# Substitutions in a nanobody against pEK499-p136

The target was pEK499-p136, a HEPN domain-containing protein from Prevotellaceae, or possibly one domain of it.

Target sequence: MEIAKEDKVKCFDFLSEFEKTIKPNFGSYNINDDHLSRFLNENKIFLGKTNKADRAKALKSRYYIVFEQTKPCGKDNDVVHHLLRHIRNAIAHGHIIKKGNNKFYIEDMKETGIMTMEGNIAKNEFFLLLEQLKQTRA

Starting nanobody, our first baseline: EVQLVESGGGLVQTGGSLRLSCTASGSDYVLPIMGWYRQVPGTQYELVAGIGVFGKTKYEDSVKGRFTISRDNAKNTLYLQMNSLKPEDTGMYYCAGKSFLADRPSWGQGTQVTVSS

Modelled complex:
């Protein structure tokens, strides 16, 4: 089912912010930020890699986003930035839908059909997660 | 665990039509990959049609133009419209679905399709 009109506005705002602020600040985000860690734990959100162990853990989680985290920059790997990029890709390609009134399915793929991100998460927690990820910027 | 329940099978004459349905329950997750498989007794399962969340489809060559796969993501329901049925379409039809994260699909119990001359 297509996402709600008001949620499309939030997605558009994110796309704009990605281009103007997030994209030029690669390397500035911190996956180990304490506020992010508490948020993930309190809301039962699992963020994982595409390996077998993390896939299994994600399928047991209330909410999850599993994504490819394999392209480090020349400094430190910026896992948060990679997640935000996959989310930007998914939104830009229309690869976000709702299930019922309050849950999102989101995916990103290579042209070959290989999955690079799969997520199942409530819509309110999704938008809160975007804010938490952005706030990890040092 | 996801549970898949098929319906809509039956006996139909050559040239007839049937519509299969499959509802997924037991998970709040959307299943990104769903499909219909069929088996004639004593043979291996073969993919009849598959569909992704966003509508990309794949069909076995022998059913192209006659069968249409579709899905309702809000209801986690998969459909197969089968037109111009032939006796060689006779078999047990199974719904299957998986996350990209899962190793194996979940399978339904199957629904029998019998096409008489």
């Amino acid at each position: 089912m297509e996402i709600a009109k008001e949620d499309k506005v939030k997605c558009f705002d994110f796309l704009s912010e990605f281009e103007k602020t997030i994209k030029p600040n690669f390397g500035s985000y911190n996956i180990n930020d304490d506020h992010l860690s508490r948020f993930l734990n309190e809301n039962k959100i699992f963020l994982g890699k595409t390996n077998k162990a993390d896939r299994a853990k994600a399928l047991k989680s209330r909410y999850y986003i599993v994504f490819e985290q394999t392209k480090p920059c020349g400094k430190d790997n910026d896992v948060v930035h990679h997640l935000l990029r996959h989310i930007r890709n998914a939104i830009a390609h229309g690869h976000i839908i709702k299930k019922g009134n309050n849950k999102f399915y989101i995916e990103d793929m290579k042209e070959t059909g290989i999955m690079t991100m799969e997520g199942n998460i409530a819509k309110n927690e999704f938008f809160l997660l975007l804010e938490q990820l952005k706030q990890t910027r040092a | 665990e996801v549970q898949l329940v098929e319906s809509g099978g039956g006996l139909v004459q050559t040239g007839g039509s049937l519509r299969l349905s499959c509802t997924a329950s037991g998970s709040d997750y959307v299943l990104p990959i769903m499909g219909w498989y069929r088996q004639v007794p004593g043979t291996q399962y073969e993919l009849v049609a598959g569909i992704g969340v966003f509508g990309k489809t794949k069909y076995e060559d022998s059913v192209k133009g006659r069968f249409t796969i579709s899905r309702d993501n809000a209801k986690n329901t998969l459909y197969l419209q089968m037109n111009s049925l032939k006796p060689e379409d006779t078999g047990m039809y199974y719904c299957a679905g998986k996350s990209f994260l899962a190793d194996r699909p979940s399978w339904g119990q199957g629904t029998q399709v019998t096409v008489s001359s």

The site lay across the target's strands, which presented Tyr64, Ile97, Lys99, Lys103, Tyr105, Glu107 and Glu118, and a helix bearing Arg55 and Leu59. We number each chain sequentially, without an antibody scheme. All the structures and binding effects here were computed, and none was measured.

## Val53Trp

Predicted affinity after Val53Trp, in CDR2, stood far below the baseline's. Valine had rested against the target's Ile97 and Tyr105, whereas the tryptophan candidate could not be placed reliably. Its large indole probably did not fit.

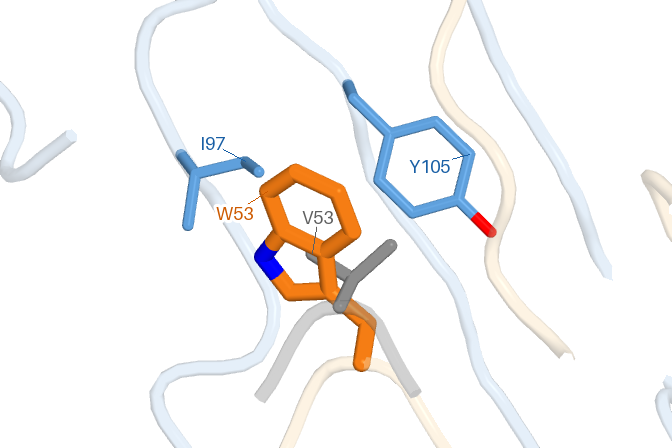
Val53Trp by target Ile97 and Tyr105, with the old side chain gray, the new orange and target residues blue. Only one of the repeated predictions is pictured each time, with dashes for its possible hydrogen bonds; some don't hold up in repeat predictions, and the text doesn't count them.

## Pro32Arg and Phe54Asn

We would expect the Pro32Arg and Phe54Asn candidate to bind about as tightly as the baseline. In CDR1, proline's packing on target Tyr105 gave way to arginine's salt bridge with Glu107. In CDR2, phenylalanine had covered a patch including target His95, Ile97 and Tyr105, while asparagine only grazed Ile97. Gain and loss may have cancelled.

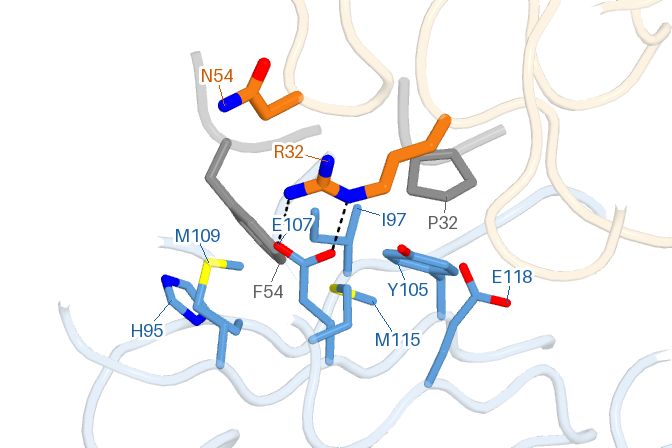
Pro32Arg and Phe54Asn near target Ile97, Tyr105 and Glu107.

## Tyr29Phe and Phe100Tyr

Tyr29Phe with Phe100Tyr, against the baseline, was predicted to be roughly equivalent. Without its hydroxyl, CDR1 residue 29 lost hydrogen bonds to the backbone of target Ser61 and Arg62, but still lay against Tyr64. In CDR3, Tyr100 preserved phenylalanine's contacts with target Met109, Met115 and Glu118.

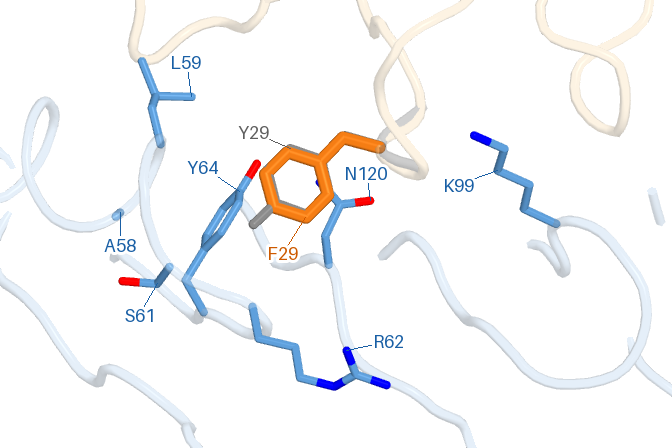
Tyr29Phe near target Ser61, Arg62 and Tyr64.

## Ile33Thr and Gly52Lys

With Ile33Thr in CDR1 and Gly52Lys in CDR2, the modelled complex seemed about as tightly bound as the baseline. Neither original residue had a lasting target contact, and afterwards only the lysine brushed target Gly113. Both positions appeared peripheral.

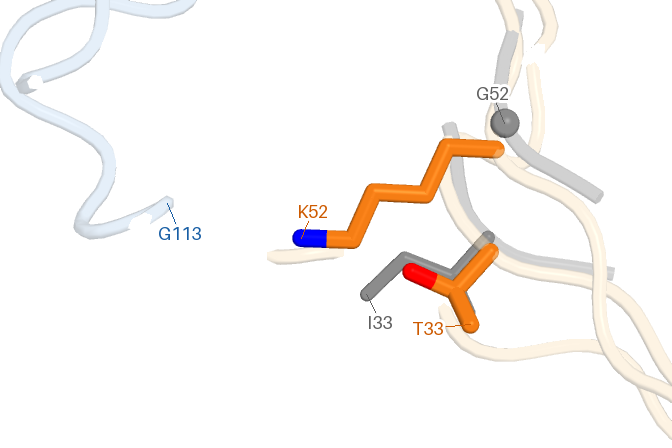
Ile33Thr and Gly52Lys, with target Gly113.

## Phe54Met and Phe100Trp

Computed affinity after Phe54Met and Phe100Trp stood about level with the baseline's. Methionine covered part of phenylalanine's patch, retaining target His95, Ile97 and Tyr105. Tryptophan kept the packing on target Met109 and Met115 and added a hydrogen bond to Glu107, so a larger ring evidently had room.

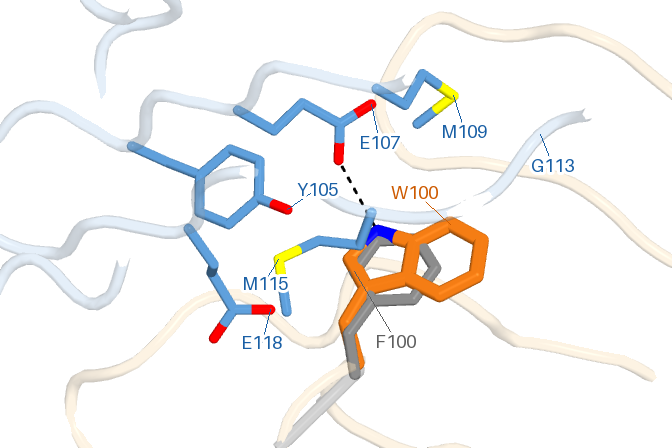
Phe100Trp near target Glu107, Met109 and Met115.

## Ser99Asp

One would expect Ser99Asp, in CDR3, to bind far more weakly than the baseline. Serine had hydrogen-bonded to target Glu118, and with aspartate no dependable binding arrangement emerged. Two neighboring carboxylates may have repelled each other, though size could also have mattered.

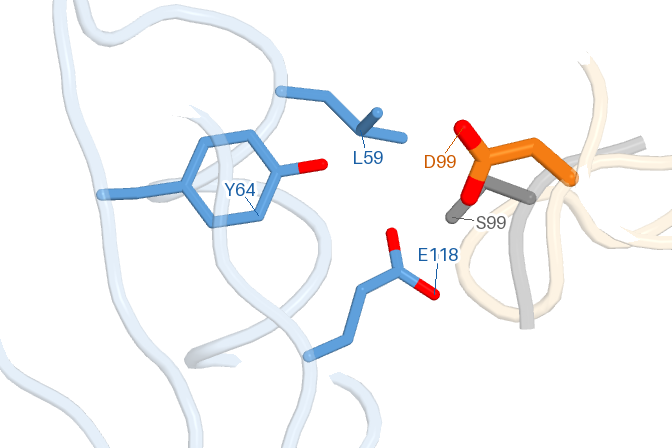
Ser99Asp beside target Glu118, Leu59 and Tyr64.

## Tyr29Phe and Asp103Gly

For Tyr29Phe with Asp103Gly, the prediction against the baseline was much weaker binding. Residue 29 again lost its hydrogen bonds, while glycine in CDR3 gave up aspartate's salt bridge to target Arg55. The binder's Ser99 also let go of target Glu118. Since Tyr29Phe had been tolerated in another pair, suspicion fell on Asp103Gly, though it was never tested alone.

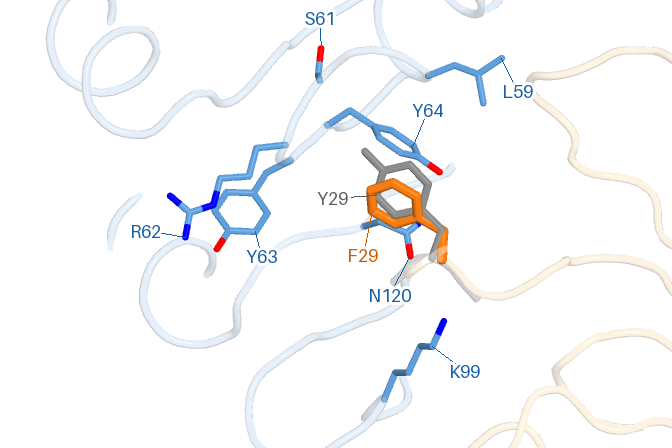
Tyr29Phe near target Ser61, Arg62, Tyr64 and Asn120.

## Ser99Gln

With Ser99Gln, the predicted complex seemed far more loosely bound than the baseline. Serine's hydrogen bond to target Glu118 gave way to an uncertain pose. Glutamine is neutral, so charge could not explain both substitutions here. More likely, the position needed a small side chain.

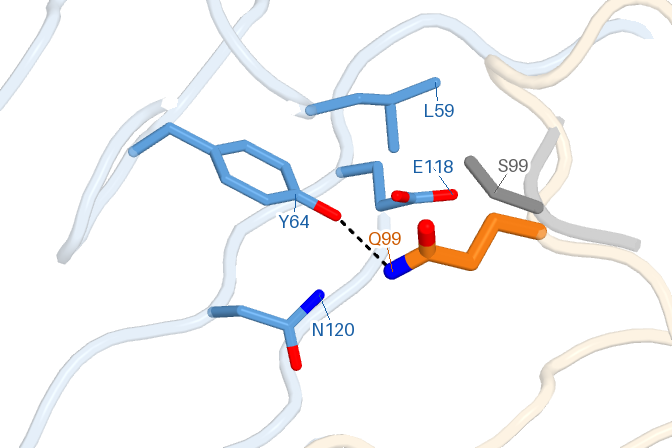
Ser99Gln among target Tyr64, Glu118 and Asn120.

## Pro32Asn and Phe54Leu

Predicted affinity after Pro32Asn and Phe54Leu stood above the baseline's. Where proline had simply leaned on target Tyr105, asparagine's amide hydrogen-bonded to both Tyr105 and Glu118. Leucine retained most of phenylalanine's patch.

Elsewhere, the binder's Asp28 and Phe100 gained backbone hydrogen bonds with target Asn120 and Arg55, respectively, while its Tyr29 lost several contacts. Adding polar bonds while keeping the nonpolar packing plausibly helped, but neither substitution could be credited alone. This candidate became the baseline.

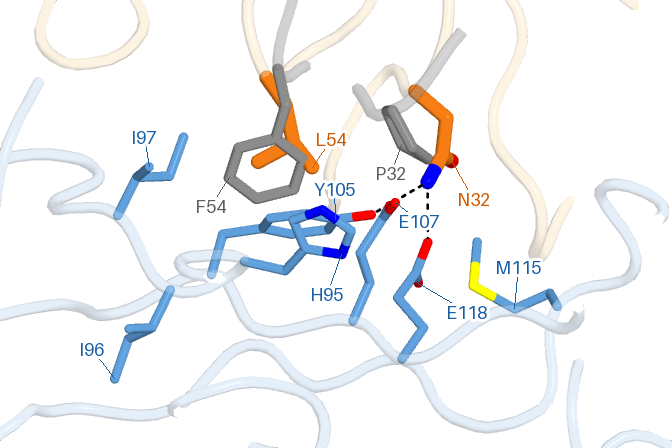
Pro32Asn and Phe54Leu by target Ile97, Tyr105 and Glu118.

## Phe100Arg

We would expect Phe100Arg to bind more weakly than the new baseline. Phenylalanine had nestled among target Thr50, Arg55, Val66, Met115 and Glu118. Arginine formed salt bridges with target Glu107 and Glu118 but left the first three of those residues. The charge pairs apparently did not repay the lost ring packing.

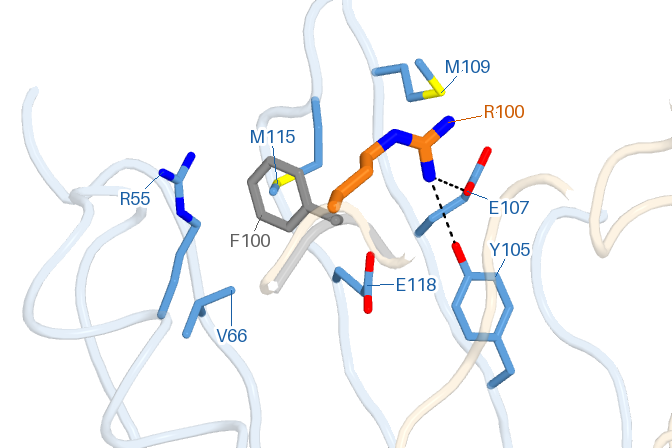
Phe100Arg amid target Arg55, Val66, Glu107 and Glu118.

## Asp28Tyr and Val30Gln

Asp28Tyr with Val30Gln, both in CDR1, was computed to be about equivalent to the baseline. Tyrosine gave up aspartate's salt bridge to target Lys103. Glutamine kept valine's packing on target Lys99 and Tyr105 and added a hydrogen bond to Lys99, perhaps compensating.

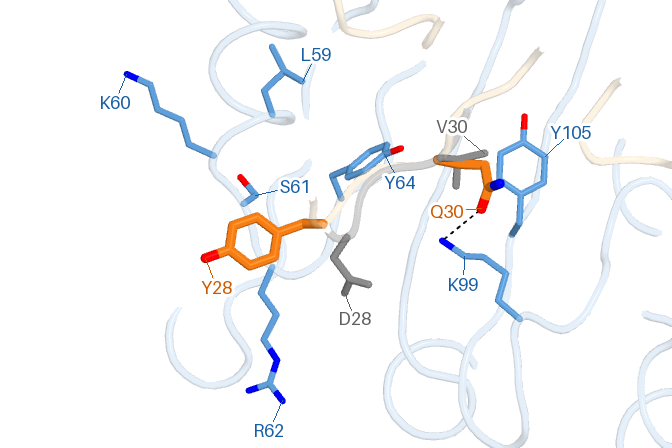
Asp28Tyr and Val30Gln near target Tyr64, Lys99 and Tyr105.

## Asp28Lys and Leu101Met

With Asp28Lys and Leu101Met, the modelled complex seemed much more loosely bound than the baseline. Lysine lost both the salt bridge to target Lys103 and the backbone bond to Asn120. In CDR3, methionine kept leucine's contacts with target Arg55, Leu59 and Tyr64, trading Ala58 for Glu118. A positive charge near the target's lysines was a plausible cause, but methionine could have contributed.

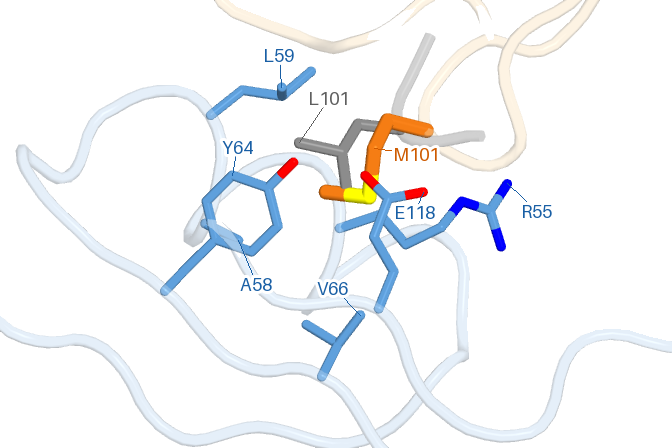
Leu101Met against target Arg55, Ala58, Leu59 and Tyr64.

## Asn32Met and Asp103Ala

Predicted affinity after Asn32Met and Asp103Ala fell far below the baseline's, and the nanobody's position became uncertain. Methionine could not reproduce asparagine's hydrogen bonds to target Tyr105 and Glu118, nor alanine the salt bridge aspartate now made with target Lys52. Either loss might have been responsible.

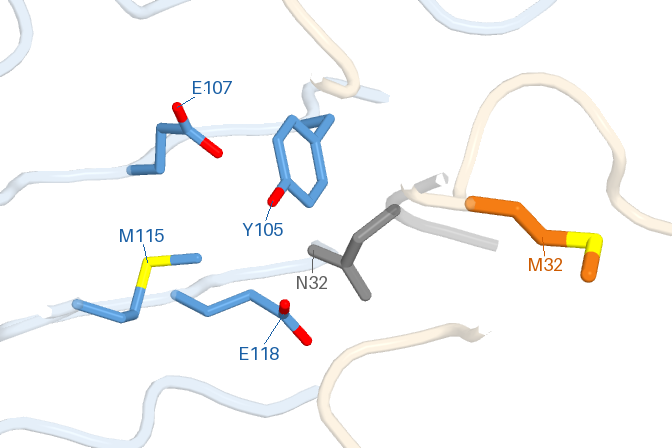
Asn32Met beside target Tyr105 and Glu118.

## Phe100Leu

One would expect Phe100Leu to bind far more weakly than the baseline. Phenylalanine had spanned target Arg55, Val66 and Met115, but leucine yielded no trustworthy model of the complex. Hydrophobicity alone seemed insufficient, perhaps because a short, branched chain could not cover the same surface.

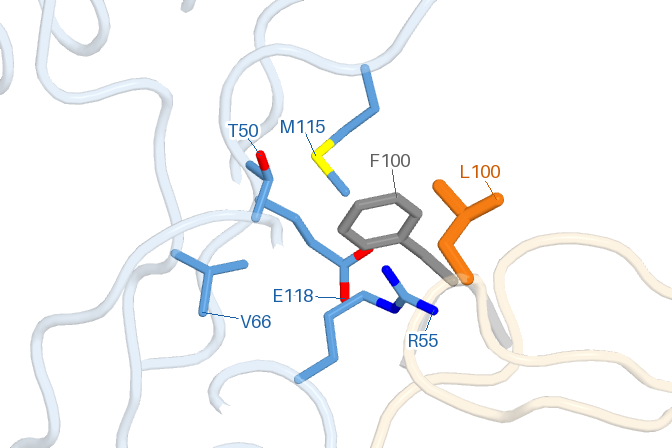
Phe100Leu among target Arg55, Val66 and Met115.

## Asp28Leu and Phe100Tyr

Asp28Leu with Phe100Tyr, against the baseline, was predicted to be far weaker, with no settled pose. Leucine removed the charge that had paired with target Lys103, and tyrosine added a hydroxyl to the ring beside target Arg55 and Met115. Earlier pairs had tolerated both Tyr100 and an uncharged residue 28, so the contacts left this result unexplained.

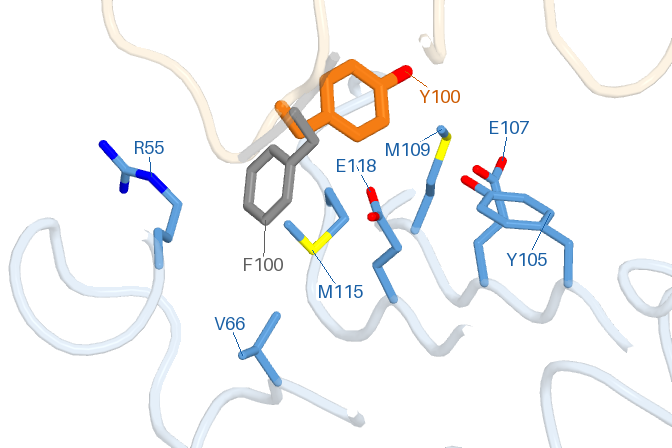
Phe100Tyr near target Arg55, Met115 and Glu118.

## Val53Ile

With Val53Ile, the predicted complex seemed more tightly bound than the baseline. Valine had been packing only on target Tyr105, and isoleucine reached Lys99 too. The binder's Ser27 and Tyr29 regained backbone hydrogen bonds with that lysine, and its Asp103 paired again with target Arg55. One extra carbon probably filled a gap that tryptophan had overfilled. This candidate became the baseline.

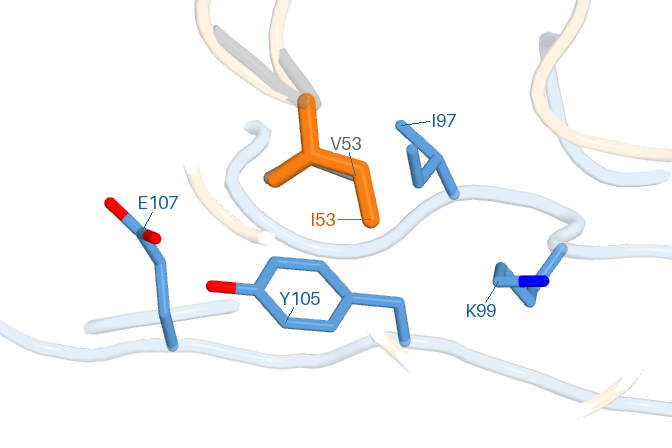
Val53Ile beside target Lys99 and Tyr105.

## Asn32Met and Phe100Leu

Computed affinity after Asn32Met and Phe100Leu stood far below the baseline's, and no convincing pose was found. The pair removed the amide bonded to target Tyr105 and Glu118 and the ring lying against Arg55 and Met115. Phe100Leu alone had already been very costly, so methionine's share remained unknown.

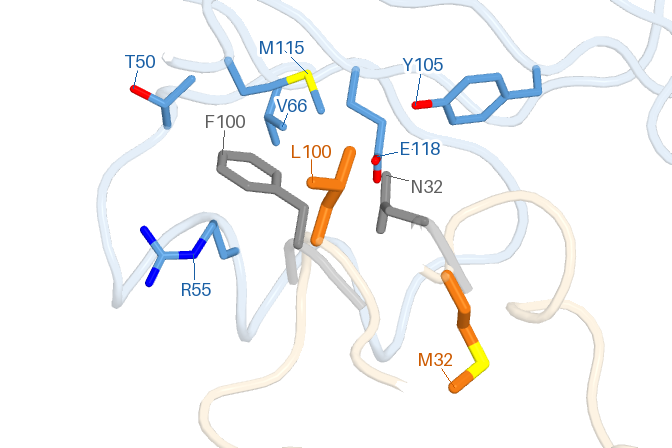
Asn32Met and Phe100Leu laid onto the earlier design's pose, near target Arg55, Tyr105, Met115 and Glu118.

## The final design and what the target wanted

The best design carried Pro32Asn, Val53Ile and Phe54Leu. It was predicted to bind far better than the start, with moderate confidence in the modelled interface.

Final sequence: EVQLVESGGGLVQTGGSLRLSCTASGSDYVLNIMGWYRQVPGTQYELVAGIGILGKTKYEDSVKGRFTISRDNAKNTLYLQMNSLKPEDTGMYYCAGKSFLADRPSWGQGTQVTVSS

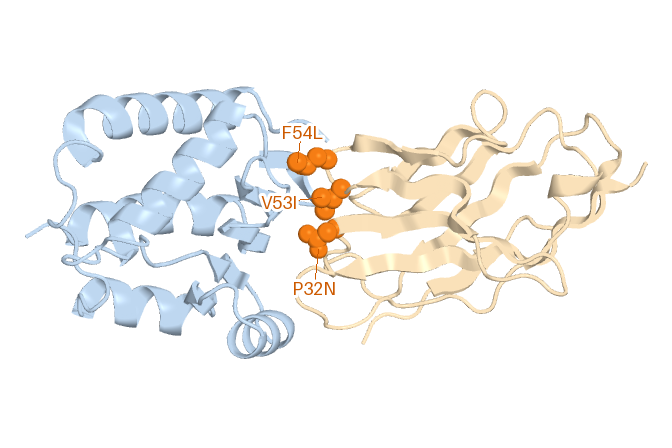
The final complex, with the target pale blue, the binder pale orange and the side chains that differ from the start as orange spheres.

Around the target's Tyr105, the predictions favored a hydrogen-bonding amide at binder position 32 together with medium-sized aliphatic side chains at 53 and 54. In CDR3, they favored a small serine at 99 and an aromatic ring at 100, preferably phenylalanine, with Leu101 retained against the target's helix. Aspartates at binder positions 28 and 103 complemented the target's Lys103 and its Lys52 and Arg55, respectively, although that evidence came only from paired substitutions.

The predictions argued against tryptophan at binder position 53, aspartate or glutamine at 99, and leucine or arginine at 100. Less certainly, they discouraged methionine at 32, lysine or leucine at 28, and removing the acid at 103.